The surface this nanobody covers on its target, an HNH endonuclease from Bacillaceae, is made of helices, a short stretch of strand and the loops beside them. It mixes charged and polar side chains with exposed hydrophobic ones.

Target sequence: MKNRYEVIGETTVIFIKRRNGDVFNTFIDTADLEKVKAFPGSWYVNHHKKSGAYYVMANMETEGGKKTLVGLHRFIMNPPDDKVVDHYDRNTLNNKRKNLRIVTAAQNNQNTSLQKNNKTGARGVYWCTHRNKYRAYVKHKGKYHYFGYYLTVEDAAVAAENGRKKLLPYAN

Starting nanobody (VHH, 115 residues): QVQLVESGGGLVQAGGSLRLSCAASGFTTRIQLVAWYRQAPGKEREWVAAILIESGATKYADSVKGRFTISRDNAKNTVYLQMNSLKPEDTAVYYCYVANSYGYWGQGTQVTVSA

Predicted starting complex, target first:
Amino acid sequence: MKNRYEVIGETTVIFIKRRNGDVFNTFIDTADLEKVKAFPGSWYVNHHKKSGAYYVMANMETEGGKKTLVGLHRFIMNPPDDKVVDHYDRNTLNNKRKNLRIVTAAQNNQNTSLQKNNKTGARGVYWCTHRNKYRAYVKHKGKYHYFGYYLTVEDAAVAAENGRKKLLPYAN
Amino acid sequence: QVQLVESGGGLVQAGGSLRLSCAASGFTTRIQLVAWYRQAPGKEREWVAAILIESGATKYADSVKGRFTISRDNAKNTVYLQMNSLKPEDTAVYYCYVANSYGYWGQGTQVTVSA
Repeated sequence: MKNRYEVIGETTVIFIKRRNGDVFNTFIDTADLEKVKAFPGSWYVNHHKKSGAYYVMANMETEGGKKTLVGLHRFIMNPPDDKVVDHYDRNTLNNKRKNLRIVTAAQNNQNTSLQKNNKTGARGVYWCTHRNKYRAYVKHKGKYHYFGYYLTVEDAAVAAENGRKKLLPYAN
Repeated sequence: QVQLVESGGGLVQAGGSLRLSCAASGFTTRIQLVAWYRQAPGKEREWVAAILIESGATKYADSVKGRFTISRDNAKNTVYLQMNSLKPEDTAVYYCYVANSYGYWGQGTQVTVSA
């Protein structure tokens, strides 16, 4: 790893500089620093268009000249091949183990951040033009579940969060 | 429980070769990475080379690139460091670092390269 980092007690900040000069900060447990430093490559941010989030990634060439893509969250947690690692608080730059969970793909979809094209900026909230209010929802097992109409985005977001807690045991 | 057995160190003349081995046992989860580090007296430990076990992807420090080759034998849970064209500045204790969900250090093996 060639990335600069700073140890701040039990948290380590890794600095990720893009070619355009932008700097991203990712957080890890200091106890994981030696493992992350040992990785044969440098860490960069990859923009995930569906979620709009930035994931900390690295690539390497294999023996056959093929490139492999490694997520920092997956490298830290070492999940089985059929599992995913998601971020409990939805901050994909927070790679401390307390914020990482090994889950199935279905469980991961339950804890999605914003849907693409969500203009409210709030998870599980959209503007209902007919009612002139925000509507709270949760998508679970391919179906939408609705948790009321609210005057503010904030109240709708609380309702959506409560709905996720009832329907999706791994959701924030 | 977890055991790392490093071997293959010794005394060699400059221009010579050595092959280090790191045999891992007692791991309950898959090994993701093996790295070699070295530490000369009075200096900080430095990263030398690493291999990602699943993909076989490798990388080397600039100081050893083209002279050292890291390889694996997954059937034996063993990683090798082939060190060619050795120089006096390669003299150090060489450590195997093995990571699954956690990281583990070997005890080290001495490599001495005489002029």

Residues are numbered sequentially along each chain, not by an antibody numbering scheme. Every structure and binding outcome here comes from computer prediction, and none has been measured. Each step makes one substitution in the nanobody and compares it with the current lead, which at first is the starting design.

Step 1. Ala50, in the nanobody's CDR2, rests against the target's Pro40. What does Ala50→Leu do?

Result: Predicted binding is much weaker, and the starting design remains the lead. The variant cannot be placed reliably on the target, so its contacts are unknown. A likely explanation is that the space beside Pro40 is too tight for a branched leucine.

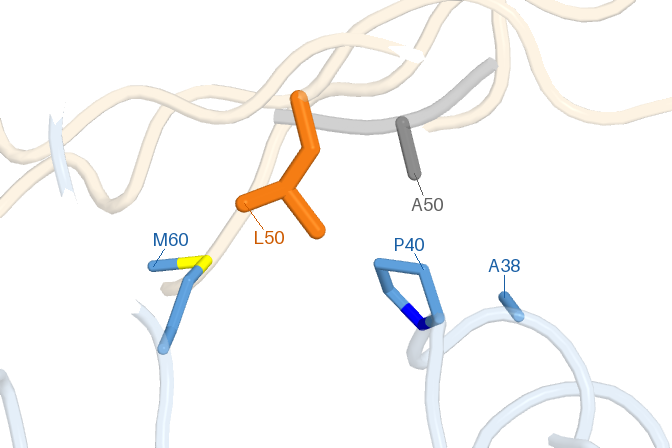
Ala50→Leu near the target's Ala38, Pro40 and Met60, with the old side chain gray, the new one orange and target residues blue, as in all the close-ups. Here and below, any dashes link polar atoms that lie close in one sampled model; the discussion ignores those that don't recur across predictions.

Step 2. In CDR3, Ala99 lies against the target's Lys35. How does Ala99→Phe fare?

Result: The variant is expected to be a far weaker binder and is dropped. No dependable binding geometry emerges. An aromatic ring can lie along a lysine's hydrocarbon chain, but here there may be no room for one.

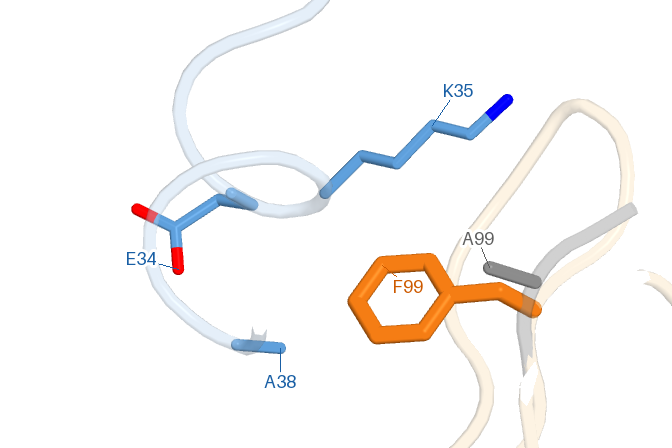
Ala99→Phe with the target's Glu34, Lys35 and Ala38.

Step 3. Asn100 of CDR3 uses its backbone to hydrogen-bond with the target's Lys35. What follows from Asn100→Asp?

Result: Predicted binding is essentially unchanged, so Asn100 stays. Aspartate makes the same backbone bond, and its negative charge forms no salt bridge. The main chain appears to do the work at this position.

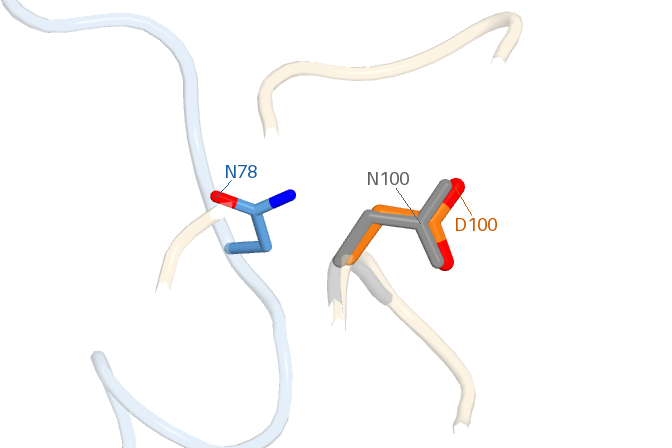
Asn100→Asp beside the target's Asn78.

Step 4. Gln32 in CDR1 hydrogen-bonds to the target's Lys35, Asn78 and the backbone of Phe75, while also lying against Phe75 and Asn78. What is the effect of Gln32→Ile?

Result: Predicted binding becomes much weaker, and Gln32 is retained. The modelled complex is too uncertain to show new contacts. Isoleucine's side chain can neither donate nor accept hydrogen bonds, so it probably leaves the target's polar groups without the partner that glutamine's amide supplies.

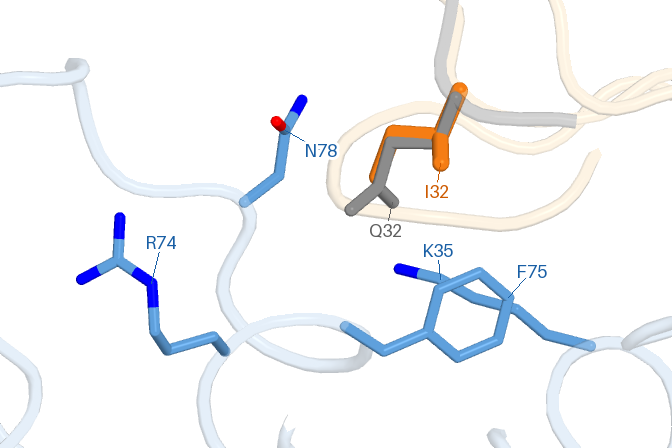
Gln32→Ile among the target's Lys35, Arg74, Phe75 and Asn78.

Step 5. The nanobody's Ala99 still sits against the target's Lys35. What happens with Ala99→Glu?

Result: This too is expected to be a much weaker binder, with no trustworthy placement, and the lead is unchanged. Glutamate could in principle pair with the lysine. Since an acidic residue and an aromatic one both fare badly, the simplest inference is that position 99 needs a small side chain.

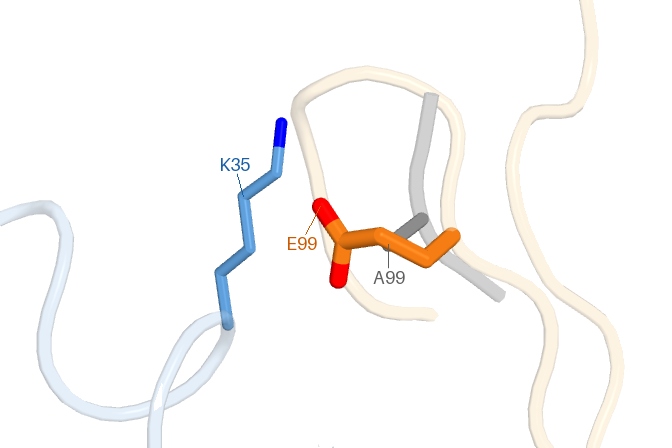
Ala99→Glu next to the target's Lys35.

Step 6. Back in CDR2, Ala50 touches the target's Pro40. How does Ala50→Gly compare?

Result: Predicted binding is stronger, and this variant becomes the current lead. Glycine only grazes Pro40, while elsewhere the nanobody's Trp105 now contacts and hydrogen-bonds to the target's Glu34. Together with the leucine outcome, this suggests that less bulk at position 50 lets the nanobody settle more comfortably against the target.

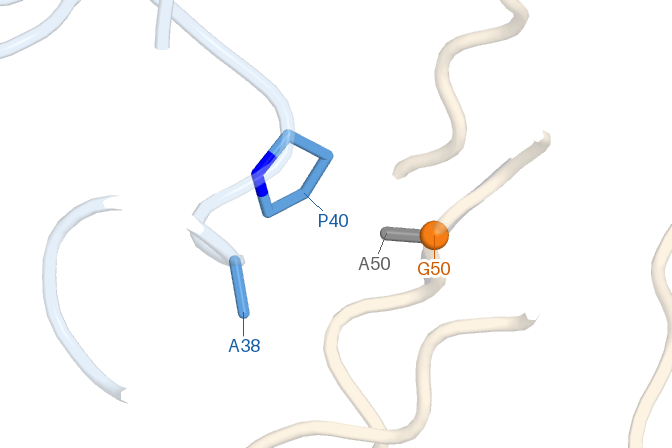
Ala50→Gly with the target's Ala38 and Pro40.

Step 7. In the current lead, Leu52 of CDR2 nestles against the target's Phe39 and Pro40. What comes of Leu52→Arg?

Result: The variant is expected to be a far weaker binder and is set aside. Its position on the target is unresolved. Arginine would bring a long, charged side chain to a hydrophobic patch, where shedding water is likely to be costly.

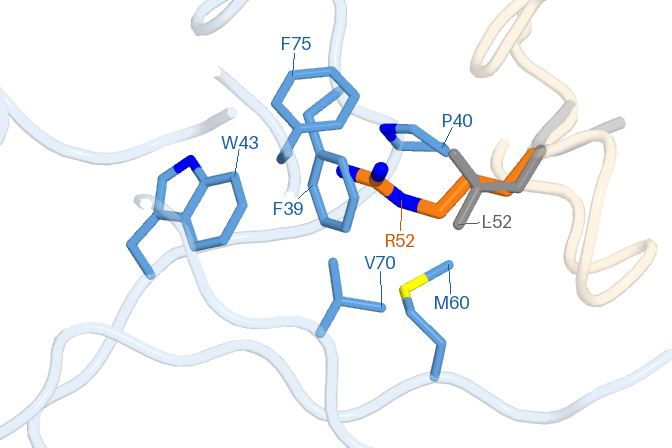
Leu52→Arg, laid onto the earlier design's pose, with the target's Phe39, Pro40, Trp43, Met60, Val70 and Phe75.

Step 8. The same Leu52 covers the target's Phe39 and Pro40. What about Leu52→Asn?

Result: Again predicted binding is much weaker, with no reliable complex to inspect, so leucine stays. Asparagine is neutral and close to leucine in size, so charge and length alone cannot account for both outcomes. The position seems to need a hydrophobic side chain.

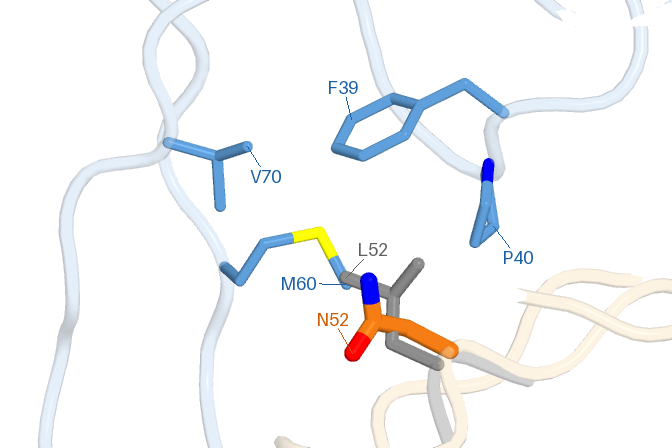
Leu52→Asn facing the target's Phe39, Pro40, Met60 and Val70.

Step 9. Ala57, also in CDR2, contacts the target's Met60. How does the design respond to Ala57→Trp?

Result: It is expected to be a stronger binder, and the current lead now carries Ala50→Gly + Ala57→Trp. The tryptophan spreads across the target's Phe39, Pro40, Met60 and Glu61, and its broad ring probably helps by covering hydrophobic surface that alanine cannot reach. Elsewhere, the nanobody's Tyr102 comes to rest against the target's Arg97, while Trp105 loses its contacts with Glu34, which therefore seem dispensable.

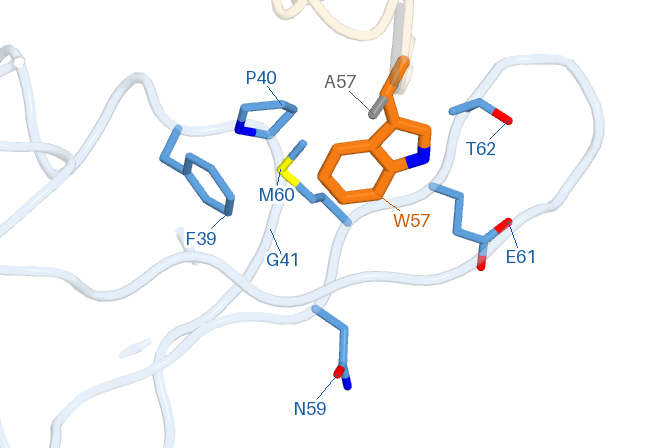
Ala57→Trp with the target's Phe39, Pro40, Gly41, Asn59, Met60, Glu61 and Thr62.

Step 10. Ser55 of CDR2 makes only light contact with the target's Met60, Glu61, Thr62 and Glu63. What does Ser55→Asn change?

Result: Predicted binding is weaker, and Ser55 is kept. Asparagine skims Met60, Glu61 and Thr62 but no longer Glu63, and the nanobody's framework residue Trp47 loses a hydrogen bond to the backbone of the target's Ala38. The larger side chain may shift the fit, though such light contacts do not settle the cause.

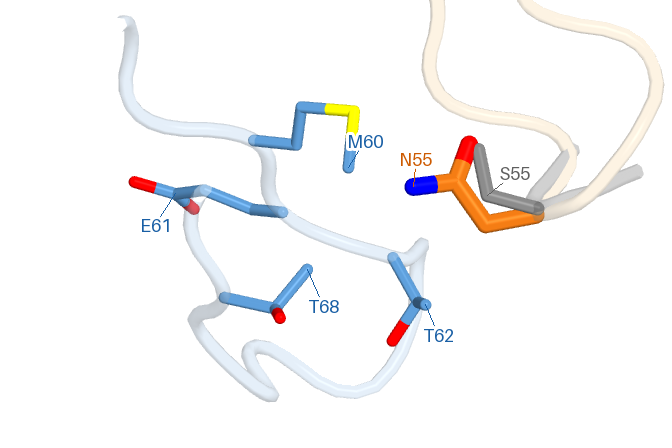
Ser55→Asn near the target's Met60, Glu61, Thr62 and Thr68.

Step 11. Tyr97 in the nanobody's CDR3 lies along the target's Glu34, Lys35 and Ala38, and hydrogen-bonds to the backbone of Lys35. How does Tyr97→Lys turn out?

Result: A much weaker binder is predicted, and the current lead stands. The variant has no well-defined place on the target. Lysine might pair with Glu34, but it gives up the flat ring and its hydroxyl and puts a positive charge near Lys35, any of which could contribute.

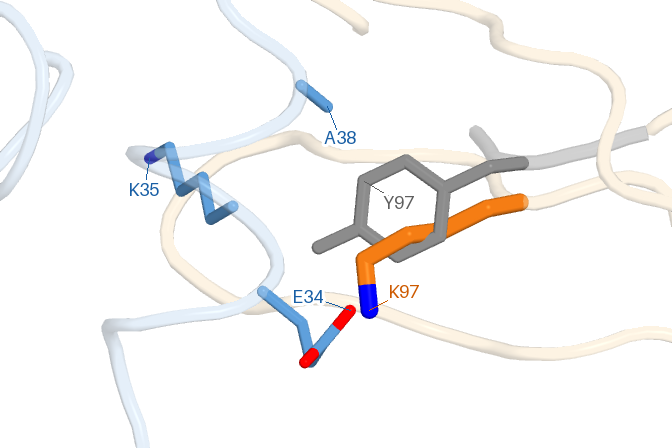
Tyr97→Lys with the target's Glu34, Lys35 and Ala38.

Step 12. The nanobody's Tyr102, in CDR3, leans on the target's Arg97. What is the outcome of Tyr102→Thr?

Result: Predicted binding stays about the same, and the substitution is not carried forward. Threonine makes no consistent contact with the target, while the nanobody's Trp57 picks up a contact with the target's Gly41. The tyrosine's contact with Arg97 appears to contribute little.

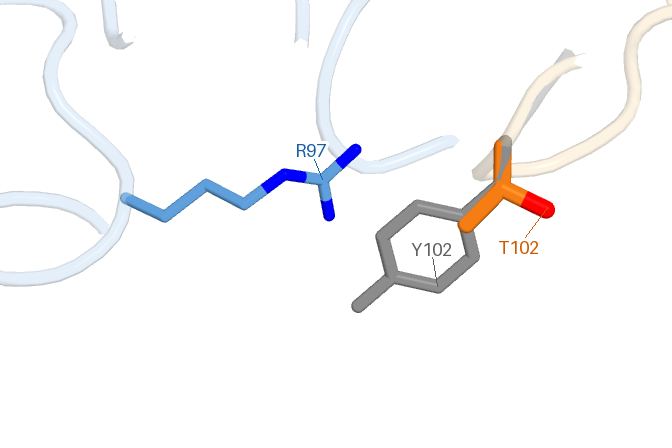
Tyr102→Thr beside the target's Arg97.

Step 13. With Tyr102 still against the target's Arg97, what does Tyr102→Lys do?

Result: Predicted binding is far weaker, so tyrosine remains. Like threonine, lysine has no lasting contact with the target, and Trp57 again reaches the target's Gly41, so the contacts do not explain the difference. One possibility is longer-range repulsion between the added positive charge and Arg97.

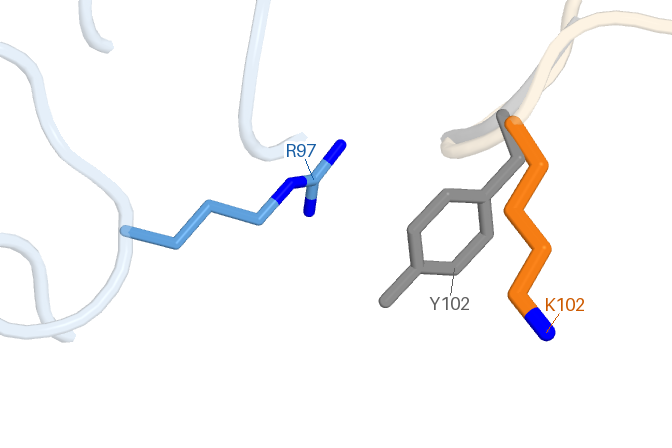
Tyr102→Lys beside the target's Arg97.

Step 14. Ser101 of CDR3 hydrogen-bonds through its backbone to the target's Lys35 and Arg97, and through its side chain to Arg97. Where does Ser101→Thr leave the design?

Result: The variant is expected to be a stronger binder and takes over as the current lead, keeping Gly50 and Trp57. The backbone bonds persist, while the side chain now hydrogen-bonds to the target's Asn78 in place of Arg97. Threonine's branching may steady the loop and turn the hydroxyl toward a better-placed partner.

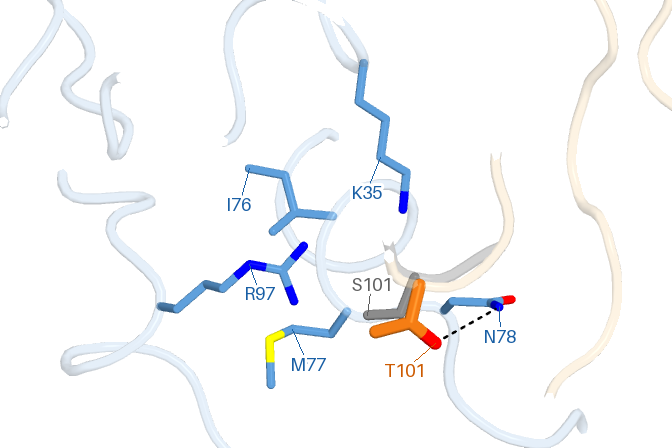
Ser101→Thr among the target's Lys35, Ile76, Met77, Asn78 and Arg97.

Step 15. Glu54 in CDR2 sits near the target's Asp81, which is also negatively charged. What is the effect of Glu54→Leu?

Result: There is no appreciable change in predicted binding, and Glu54 stays. Leucine removes the like-charge pairing and just brushes the target's Glu63. The repulsion may be mild to begin with, perhaps because water screens it.

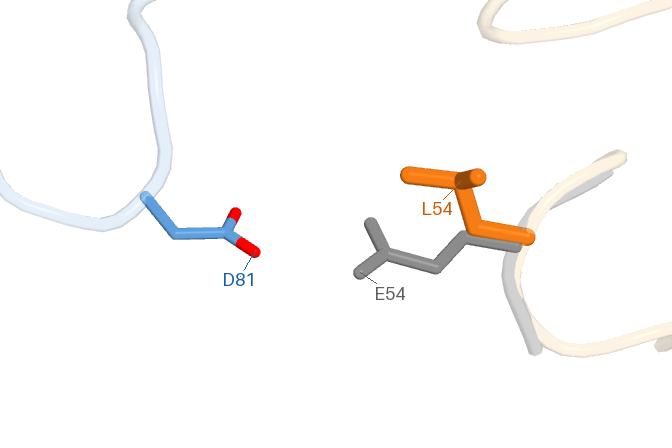
Glu54→Leu with the target's Asp81.

Step 16. The backbone of the nanobody's Asn100 still hydrogen-bonds to the target's Lys35. How does Asn100→Ile fare?

Result: Predicted binding is about level with the current lead, which is kept. The backbone bond survives. Elsewhere, the nanobody's Arg72 gains a salt bridge to the target's Glu63, and its Gln32 loses the hydrogen bond to the target's Asn78. With aspartate and isoleucine both tolerated, the side chain at position 100 seems to matter little.

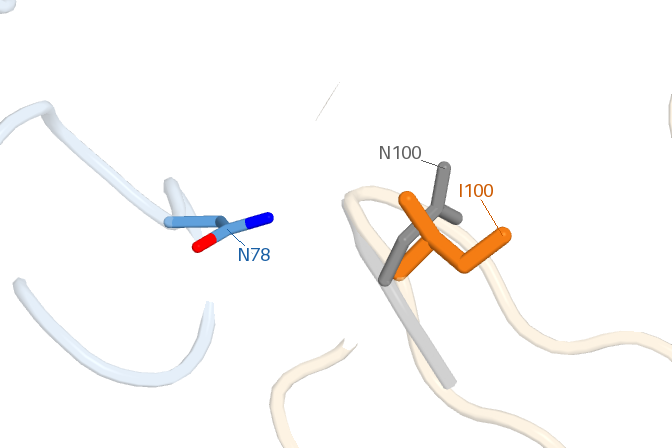
Asn100→Ile beside the target's Asn78.

The best design overall is the lead from step 14, carrying Ala50→Gly + Ala57→Trp + Ser101→Thr. Its predicted binding is much stronger than that of the starting design, and its interface is modelled with confidence.

Final nanobody: QVQLVESGGGLVQAGGSLRLSCAASGFTTRIQLVAWYRQAPGKEREWVAGILIESGWTKYADSVKGRFTISRDNAKNTVYLQMNSLKPEDTAVYYCYVANTYGYWGQGTQVTVSA

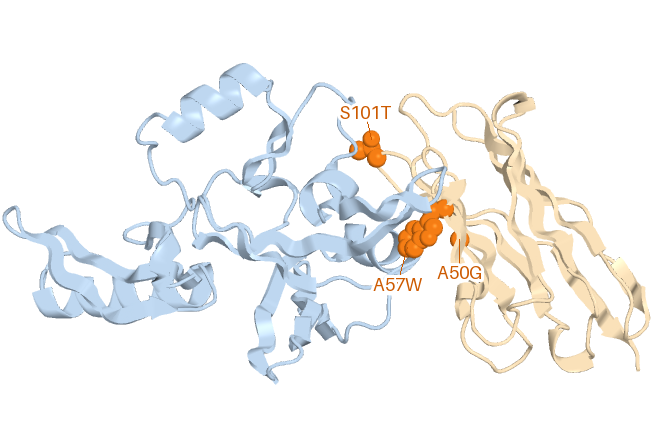
The whole final complex, with the target pale blue, the nanobody pale orange and the side chains that differ from the start shown as orange spheres.

On the target's hydrophobic patch of Phe39, Pro40 and Met60, the predictions favor nonpolar cover from CDR2: leucine at 52 and a broad tryptophan at 57, with glycine leaving room at 50. Serine is preferred to asparagine at 55, where in the final model it hydrogen-bonds to the target's backbone at Glu61 and Glu63.

Around the target's Lys35, Phe75, Asn78 and Arg97, the predictions favor a close fit and well-placed hydrogen bonds. These come from the nanobody's Gln32 amide, Tyr97 ring and hydroxyl, small Ala99, Thr101 hydroxyl and the backbone at 100 and 101. Its Arg30 also forms a salt bridge with the target's Asp81, though no step tests its importance. Nanobody positions 54 and 100 tolerate the substitutions tried, and 102 accepts threonine.

The predictions argue against added bulk at 50 or 99, polar or charged side chains at 52, a nonpolar replacement for Gln32, and lysine at 97 or 102. On this surface they reward matching a side chain's size and polarity to its site, and an opposite charge nearby is not enough to make a substitution favorable.